Single edits to a minibinder against a Rhodobacterales Ig-like domain-containing protein

The target was an Ig-like domain-containing protein from Rhodobacterales.

Target sequence: MKPRIYGMVLVAGLAAIQPVLAQAFTSRSGVRVNPVNAAVFEVVPRSGGGGDLYWCGAADYAQRALKASWQARVYVARAMGPSETMNKRSAVQFTLDPQAAGITPTESSLSINSMKVGESMTVQQGFYYCQKQVPF

Starting binder sequence: SKSKRERLKEAEKNLKELIALAALESGDAEIFLEEFRLIVEIHKNLKKVKTKKAKEMIKKLKSASYKIRDGEYKKMKEILEDILKIAEEELA

Structure prediction before any mutation:
Amino acid sequence: MKPRIYGMVLVAGLAAIQPVLAQAFTSRSGVRVNPVNAAVFEVVPRSGGGGDLYWCGAADYAQRALKASWQARVYVARAMGPSETMNKRSAVQFTLDPQAAGITPTESSLSINSMKVGESMTVQQGFYYCQKQVPF
Amino acid sequence: SKSKRERLKEAEKNLKELIALAALESGDAEIFLEEFRLIVEIHKNLKKVKTKKAKEMIKKLKSASYKIRDGEYKKMKEILEDILKIAEEELA
Repeated sequence: MKPRIYGMVLVAGLAAIQPVLAQAFTSRSGVRVNPVNAAVFEVVPRSGGGGDLYWCGAADYAQRALKASWQARVYVARAMGPSETMNKRSAVQFTLDPQAAGITPTESSLSINSMKVGESMTVQQGFYYCQKQVPF
Repeated sequence: SKSKRERLKEAEKNLKELIALAALESGDAEIFLEEFRLIVEIHKNLKKVKTKKAKEMIKKLKSASYKIRDGEYKKMKEILEDILKIAEEELA
């Protein structure tokens, strides 16, 4: 039995670690949610939409993809503007960690359509806006 | 086709289930979804009853749904128990 030697192996460097797949996430409301960087993700509705779609998408992603608790807060990290992850005119960016995202928490508006940087709600509150079937 | 009494009995049954779920005070997404499904079914039945008392119960049910949003399960349960009392009185 001859030894084999070359355990060669090395190499590895390779670097080229392609991200295996862009982590495409579609929320329960049908909007796409994509990472922007380690602390920030963006919600990209299919076309138009109000604050309910943004908060629903952010909360659903935080819970299902990022494993956040119901009581975790989701903060607006960037107000509405063009998507950085898709060819879409409108996206809002969010974070679970305002310090890592470089934003300062603020008081939330009474309007869920405000989308100003630093506004927030809990995952539970945002998930409520996924439930569009209640007619009252 | 269901009668108003049958719809009220179905709403009563669903209210009891919803109260039991609210008493768990859970942050579980699947429990949240089931609570919301029950609210929708209760509303569908009460809407078909069309009485003054049914409209009162629907208003209270709307208030209860906001307590789910904010995680105020004790207040939600209190409101649901009030609705159940109205339903039981109508069925008595």

All structures and binding effects described here were predicted by computation, and none were measured.

1. The H43W mutant was predicted to bind about as tightly as the starting binder, which remained the working design. H43, in the binder's second helix, rested against target P135 and F136, and tryptophan lay against the same residues. Either flat ring can cover proline and phenylalanine surfaces, and the extra area of the indole apparently added nothing useful.

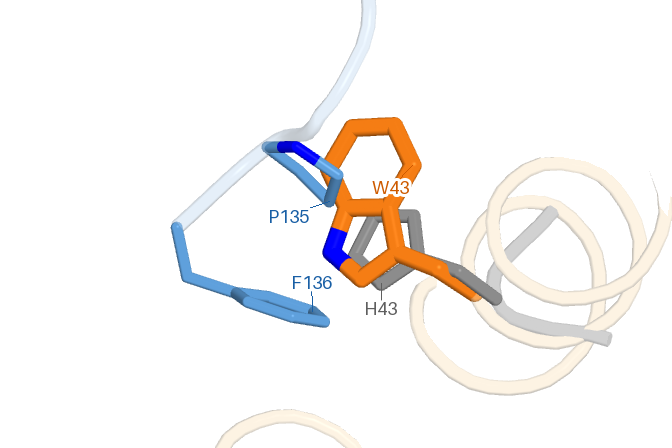
H43W beside target P135 and F136, with the old side chain in gray, the new one in orange and the target's residues in blue. Dashes in these pictures mark polar contacts in a single prediction; the text counts only contacts that most of the models share.

2. With F32N, the binder was predicted to bind far more weakly, and the edit was dropped. From helix 2, F32 had nestled among target W70, F127, Y128 and Q131, whereas the asparagine mutant could not be placed reliably on the target. A small polar amide is a poor substitute for a phenyl ring in such aromatic surroundings, so the likely cost was the loss of an important piece of hydrophobic packing.

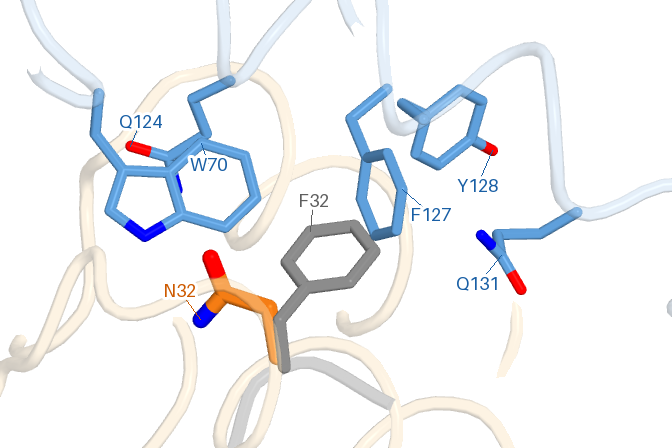
F32N laid onto the earlier design's pose, with target W70, Q124, F127, Y128 and Q131.

3. G71Q gave a mutant that was predicted to bind much more weakly, so glycine stayed. Binder G71, in the loop between helices 3 and 4, only grazed target Q124, and the mutant had no dependable binding geometry. So faint a contact did not explain the loss. The loop may have needed a backbone conformation that favors glycine, or there may have been too little room for a side chain.

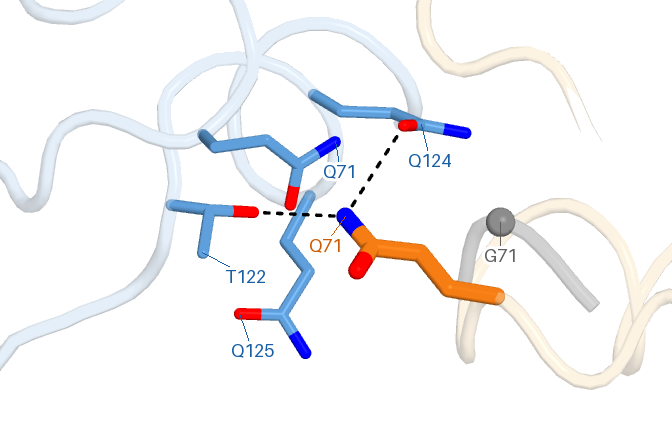
The binder's G71Q edit, shown with target Q71, T122, Q124 and Q125.

4. The F36H edit left predicted binding essentially unchanged and was not kept. In helix 2, F36 had touched target Y128, Q131 and V134. Histidine held on to Q131 and V134 but no longer reached Y128. That a smaller, more polar ring did about as well suggested that this site had no strict need for phenylalanine.

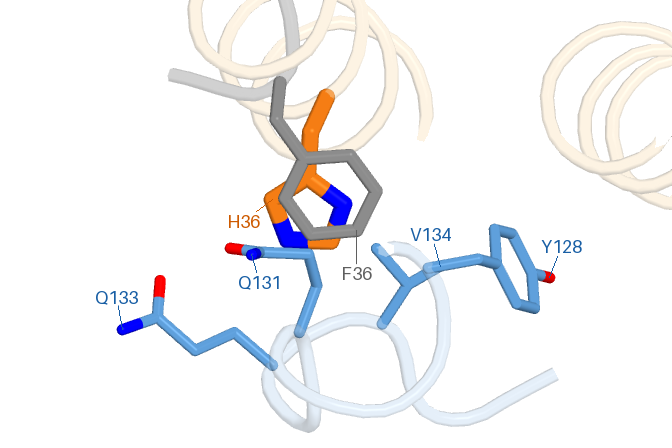
F36H with target Y128, Q131, Q133 and V134.

5. The mutant carrying R69V was predicted to bind far more weakly and was set aside. R69, in binder helix 3, had stretched along target Q125, Y128 and Y129. With valine, the arrangement of the complex became uncertain. Arginine offers a long aliphatic stem and a flat, charged tip, both good partners for tyrosine rings, and valine probably could not reproduce that combination.

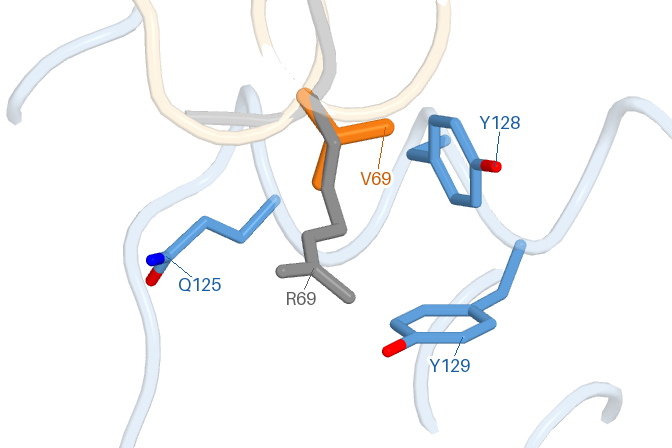
R69V superimposed on the earlier design's pose, next to target Q125, Y128 and Y129.

6. After the G71T edit, the binder was predicted to bind much more weakly, and the working design stood. Glycine's glancing contact with target Q124 gave way to a complex too uncertain to interpret. Threonine is short and branched while glutamine is long and flexible, so their shared result pointed to a need for glycine itself in this loop, whether for its small size or its backbone freedom.

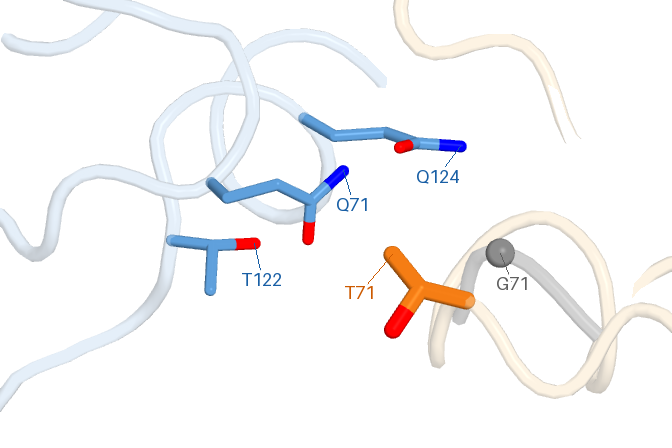
The binder's G71T edit near target Q71, T122 and Q124.

7. I39M made no appreciable difference to predicted binding, and isoleucine was retained. Both side chains reached from helix 2 to target F136, as might be expected of nonpolar residues of similar volume. Elsewhere, binder Y66 lost its contact with target Y128, with no evident net penalty.

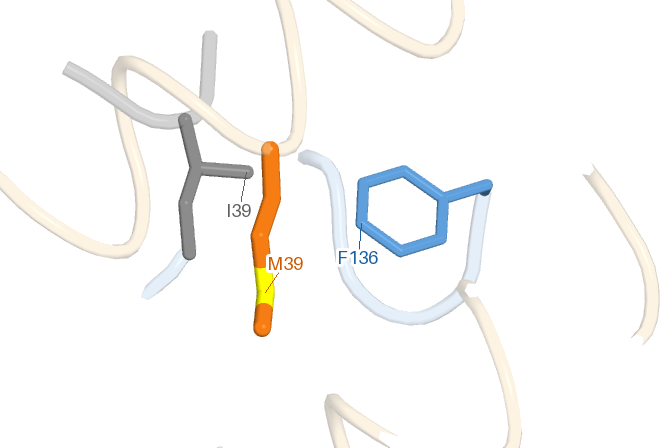
I39M alongside target F136.

8. The K62L mutant was predicted to bind more weakly, so it was not carried forward. K62, in helix 3, had leaned against target F136, and no trustworthy placement emerged for the leucine version. Leucine might seem the natural neighbor for phenylalanine, but lysine can also lay its methylene groups against a ring while keeping its charge in water. That reach and flexibility may have been what the position needed.

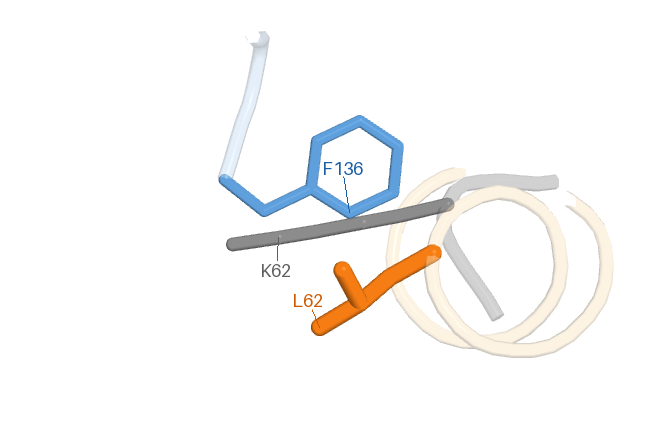
K62L shown with target F136.

9. With I68L, the binder was predicted to bind far more tightly, and this mutant became the working design. Residue 68, in helix 3, hydrogen bonded to target Q124 through its backbone both before and after the edit. A new contact appeared further back along the helix, between binder I58 and target F136. Leucine favors helices more than isoleucine does and branches at a different carbon, so it may have settled helix 3 into a better position. The contacts of residue 68 alone did not account for the gain.

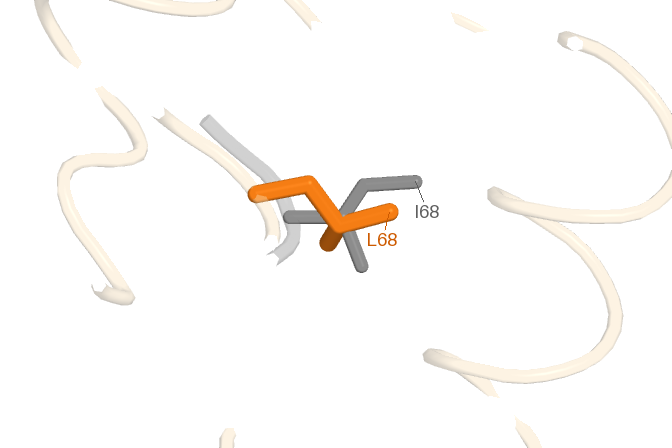
I68L in close-up, with no target residue near enough to be drawn.

10. R69L, made on the design that now carried L68, was predicted to bind far more weakly and was discarded. In the working design, R69 lay across target Q125, Y128 and Y129 and also hydrogen bonded to Y129. The leucine mutant had no well-defined position on the target. Leucine is longer than valine but just as unable to form a side-chain hydrogen bond, which suggested that nonpolar bulk alone was not enough here.

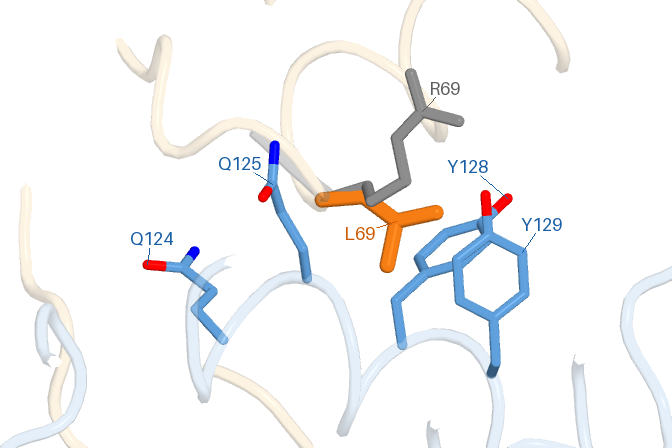
R69L overlaid on the earlier design's pose, with target Q124, Q125, Y128 and Y129.

11. The E25N mutant was predicted to bind neither more tightly nor more weakly, and E25 stayed. This binder loop position made no consistent contact with the target as either glutamate or asparagine. Removing a negative charge away from the interface seemed to matter little.

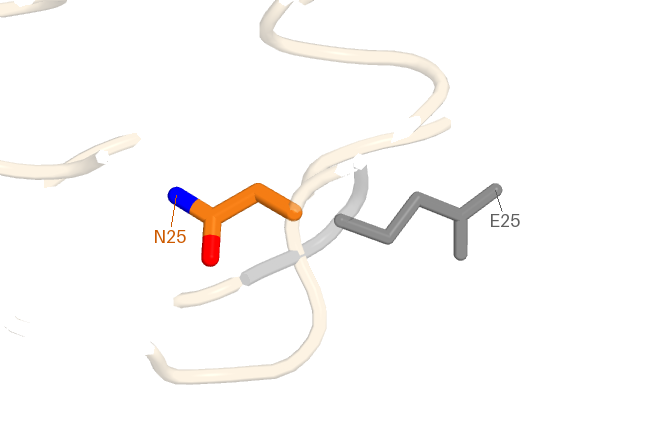
E25N, with no target residue close enough to appear.

12. A29Q produced a mutant that was predicted to bind more tightly, and it joined I68L in the working design. A29, early in helix 2, had touched only target W70. Glutamine preserved that contact, extended to target F127 and formed a hydrogen bond with target Q63. The longer side chain probably helped in both ways, covering more of the aromatic patch while bringing its amide to a polar partner that alanine could not engage.

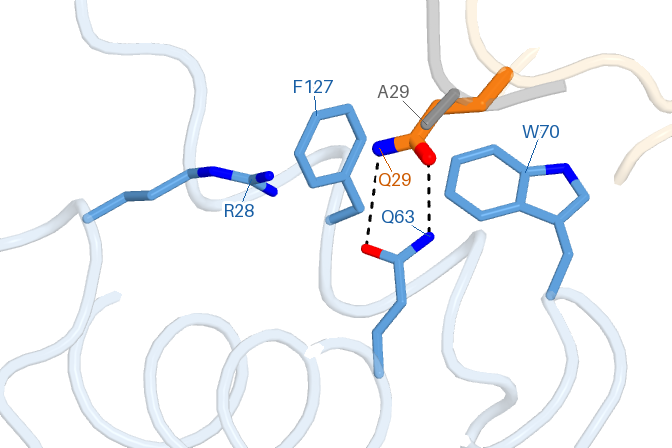
A29Q among target R28, Q63, W70 and F127.

13. Carrying D70S, the binder was predicted to bind much more weakly, so aspartate was kept. Binder D70, at the end of helix 3, had hydrogen bonded to target Q125, and the serine mutant yielded no credible bound arrangement. Serine can form hydrogen bonds too, but it is shorter and uncharged. The interaction presumably depended on the reach or the charge of the carboxylate.

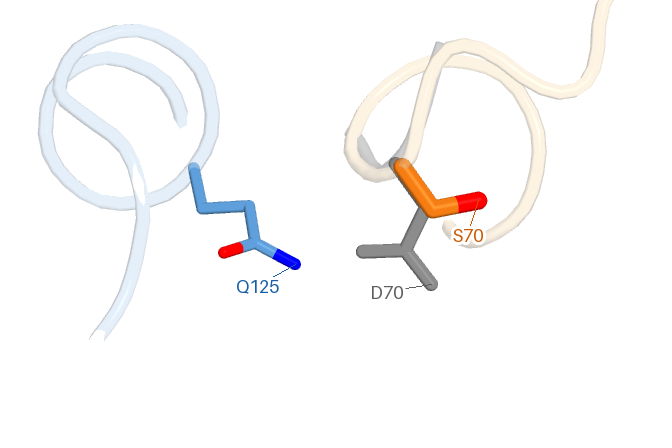
D70S placed on the earlier design's pose, beside target Q125.

14. The F36I mutant was predicted to bind more tightly, and the edit was carried forward with A29Q and I68L. In the working design, F36 had contacted target Y128, Q131, Q133 and V134, and isoleucine met the very same residues, so a change of partners did not explain the gain. A compact, branched aliphatic group may have fitted this surface more snugly than a flat ring. That would also be consistent with histidine, another ring, having brought no benefit.

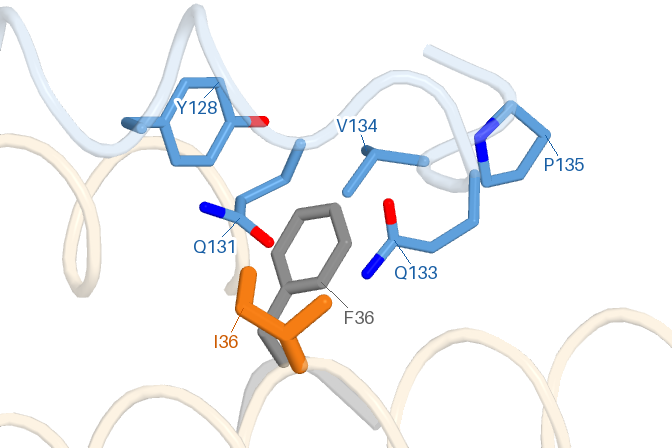
F36I with target Y128, Q131, Q133, V134 and P135.

15. With E72K, predicted binding stayed about level, and the edit was not adopted. Residue 72 sat in the binder loop after helix 3, where neither glutamate nor lysine engaged the target in a lasting way. Even a charge reversal was tolerated right next to the sensitive G71, probably because this side chain stayed clear of the interface.

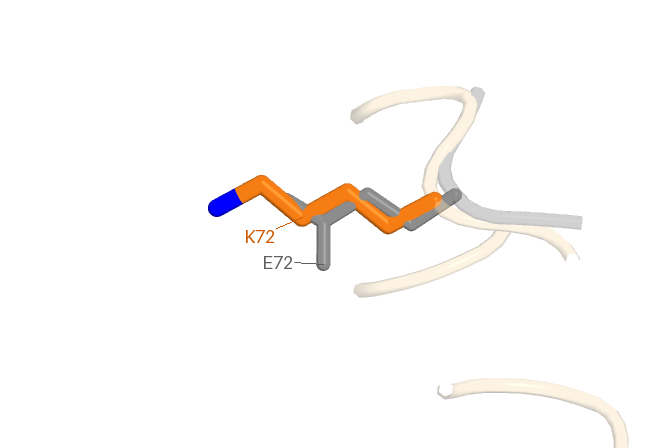
E72K in close-up, with no target residue within drawing range.

16. The S65W mutant was predicted to bind far more weakly and was rejected. From helix 3, S65 had fitted against target Y128 and F136 and made a hydrogen bond to Y128. With tryptophan, it was no longer clear how the binder sat on the target. Aromatic neighbors do not guarantee room for another ring, and the indole most likely crowded a narrow space while also removing the serine hydroxyl.

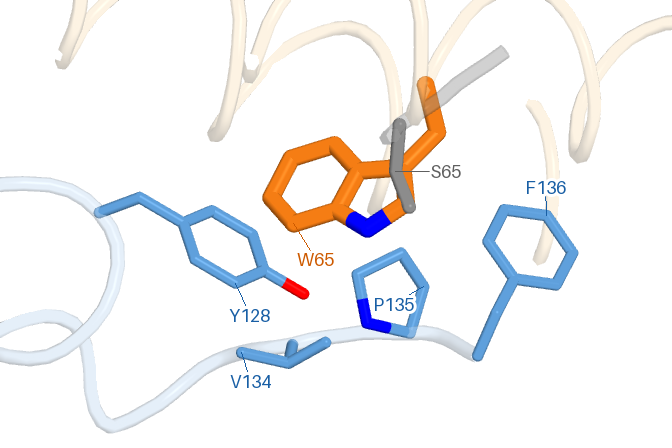
S65W with target Y128, V134, P135 and F136.

17. R69I gave a binder that was predicted to bind much more weakly, leaving the working design unchanged. Arginine had supplied packing against target Q125, Y128 and Y129 along with its hydrogen bond to Y129, whereas the isoleucine mutant could not be positioned with any certainty. Valine, leucine and isoleucine had all fared alike, which strengthened the inference that this tyrosine-rich surface needed arginine's length and polar tip.

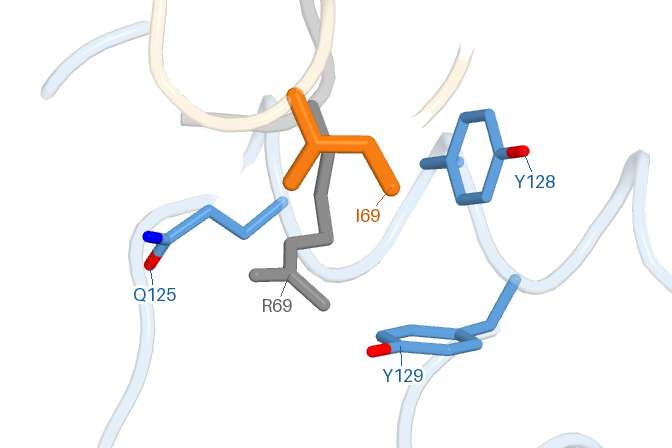
R69I next to target Q125, Y128 and Y129.

18. With I39Y, the binder was predicted to bind more weakly, and isoleucine stayed. In this working design I39 only brushed target F136, and tyrosine did no more, so the contacts offered no explanation. Since methionine had been tolerated earlier, the trouble may have been in fitting a rigid, hydroxyl-bearing ring into the binder's own packing around helix 2.

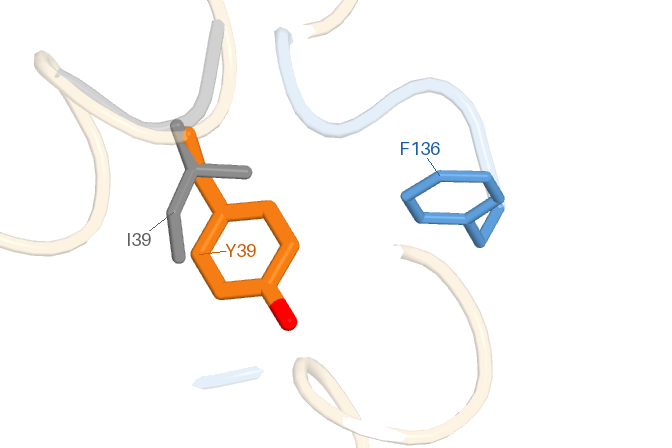
I39Y near target F136.

19. The G27I mutant was predicted to bind about as tightly as the working design and was not taken up. G27, in the loop before helix 2, had made a backbone hydrogen bond to target W70. Isoleucine lost that bond and only skimmed target W70 and Q71. Either the bond contributed little or the light new contacts made up for it. Unlike binder G71, this loop glycine could be replaced without an evident cost.

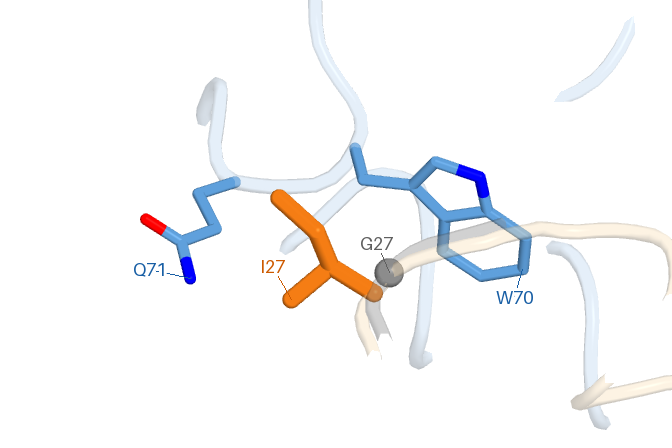
G27I with target W70 and Q71.

The best design overall combined A29Q, F36I and I68L, and it was predicted to bind far more tightly than the starting binder, with a confidently modelled interface.

Final binder sequence: SKSKRERLKEAEKNLKELIALAALESGDQEIFLEEIRLIVEIHKNLKKVKTKKAKEMIKKLKSASYKLRDGEYKKMKEILEDILKIAEEELA

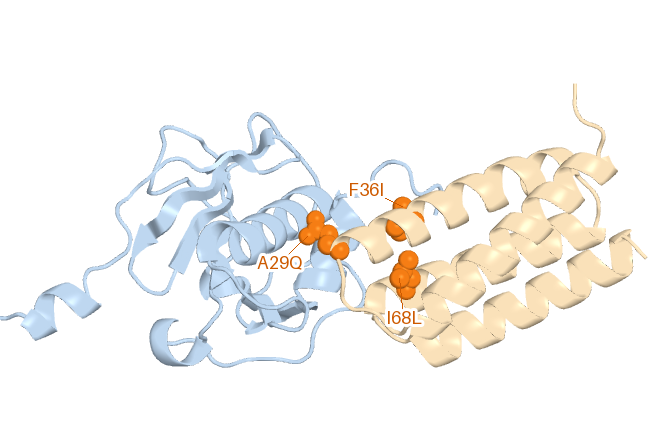
The whole final complex, with the target in pale blue, the binder in pale orange and the side chains that differ from the start (A29Q, F36I and I68L) as orange spheres.

Taken together, the predictions favored a binder that covered the target's aromatic residues W70, F127, Y128, Y129 and F136 with helices 2 and 3, and that hydrogen bonded to the glutamines around them. On binder helix 2, this meant a large hydrophobic ring at 32, a glutamine at 29 able to reach target Q63 and F127, and isoleucine in preference to phenylalanine at 36. Position 39 accepted isoleucine or methionine, and 43 accepted histidine or tryptophan. Binder L33, V40, L61, Y66 and Y73 also lined the modelled interface, but their preferences were not tested.

On helix 3 and the loop after it, the predictions favored lysine at 62 against target F136, a small serine at 65 beside target Y128, arginine at 69 across the target's tyrosines, aspartate at 70 for target Q125, and glycine at 71. Leucine at 68 gave the largest predicted gain, even though it met the target through its backbone.

The edits to avoid, by these predictions, were those that put a small polar residue at binder position 32, traded K62 or R69 for branched hydrophobic residues, shortened D70 to serine, gave G71 a side chain, or placed a bulky ring at 39 or 65. The loop edits at 25, 27 and 72 made little difference. Although this target surface was rich in aromatic rings, added hydrophobicity alone did not improve predicted binding, which seemed to depend more on the length, shape and hydrogen bonding of each side chain.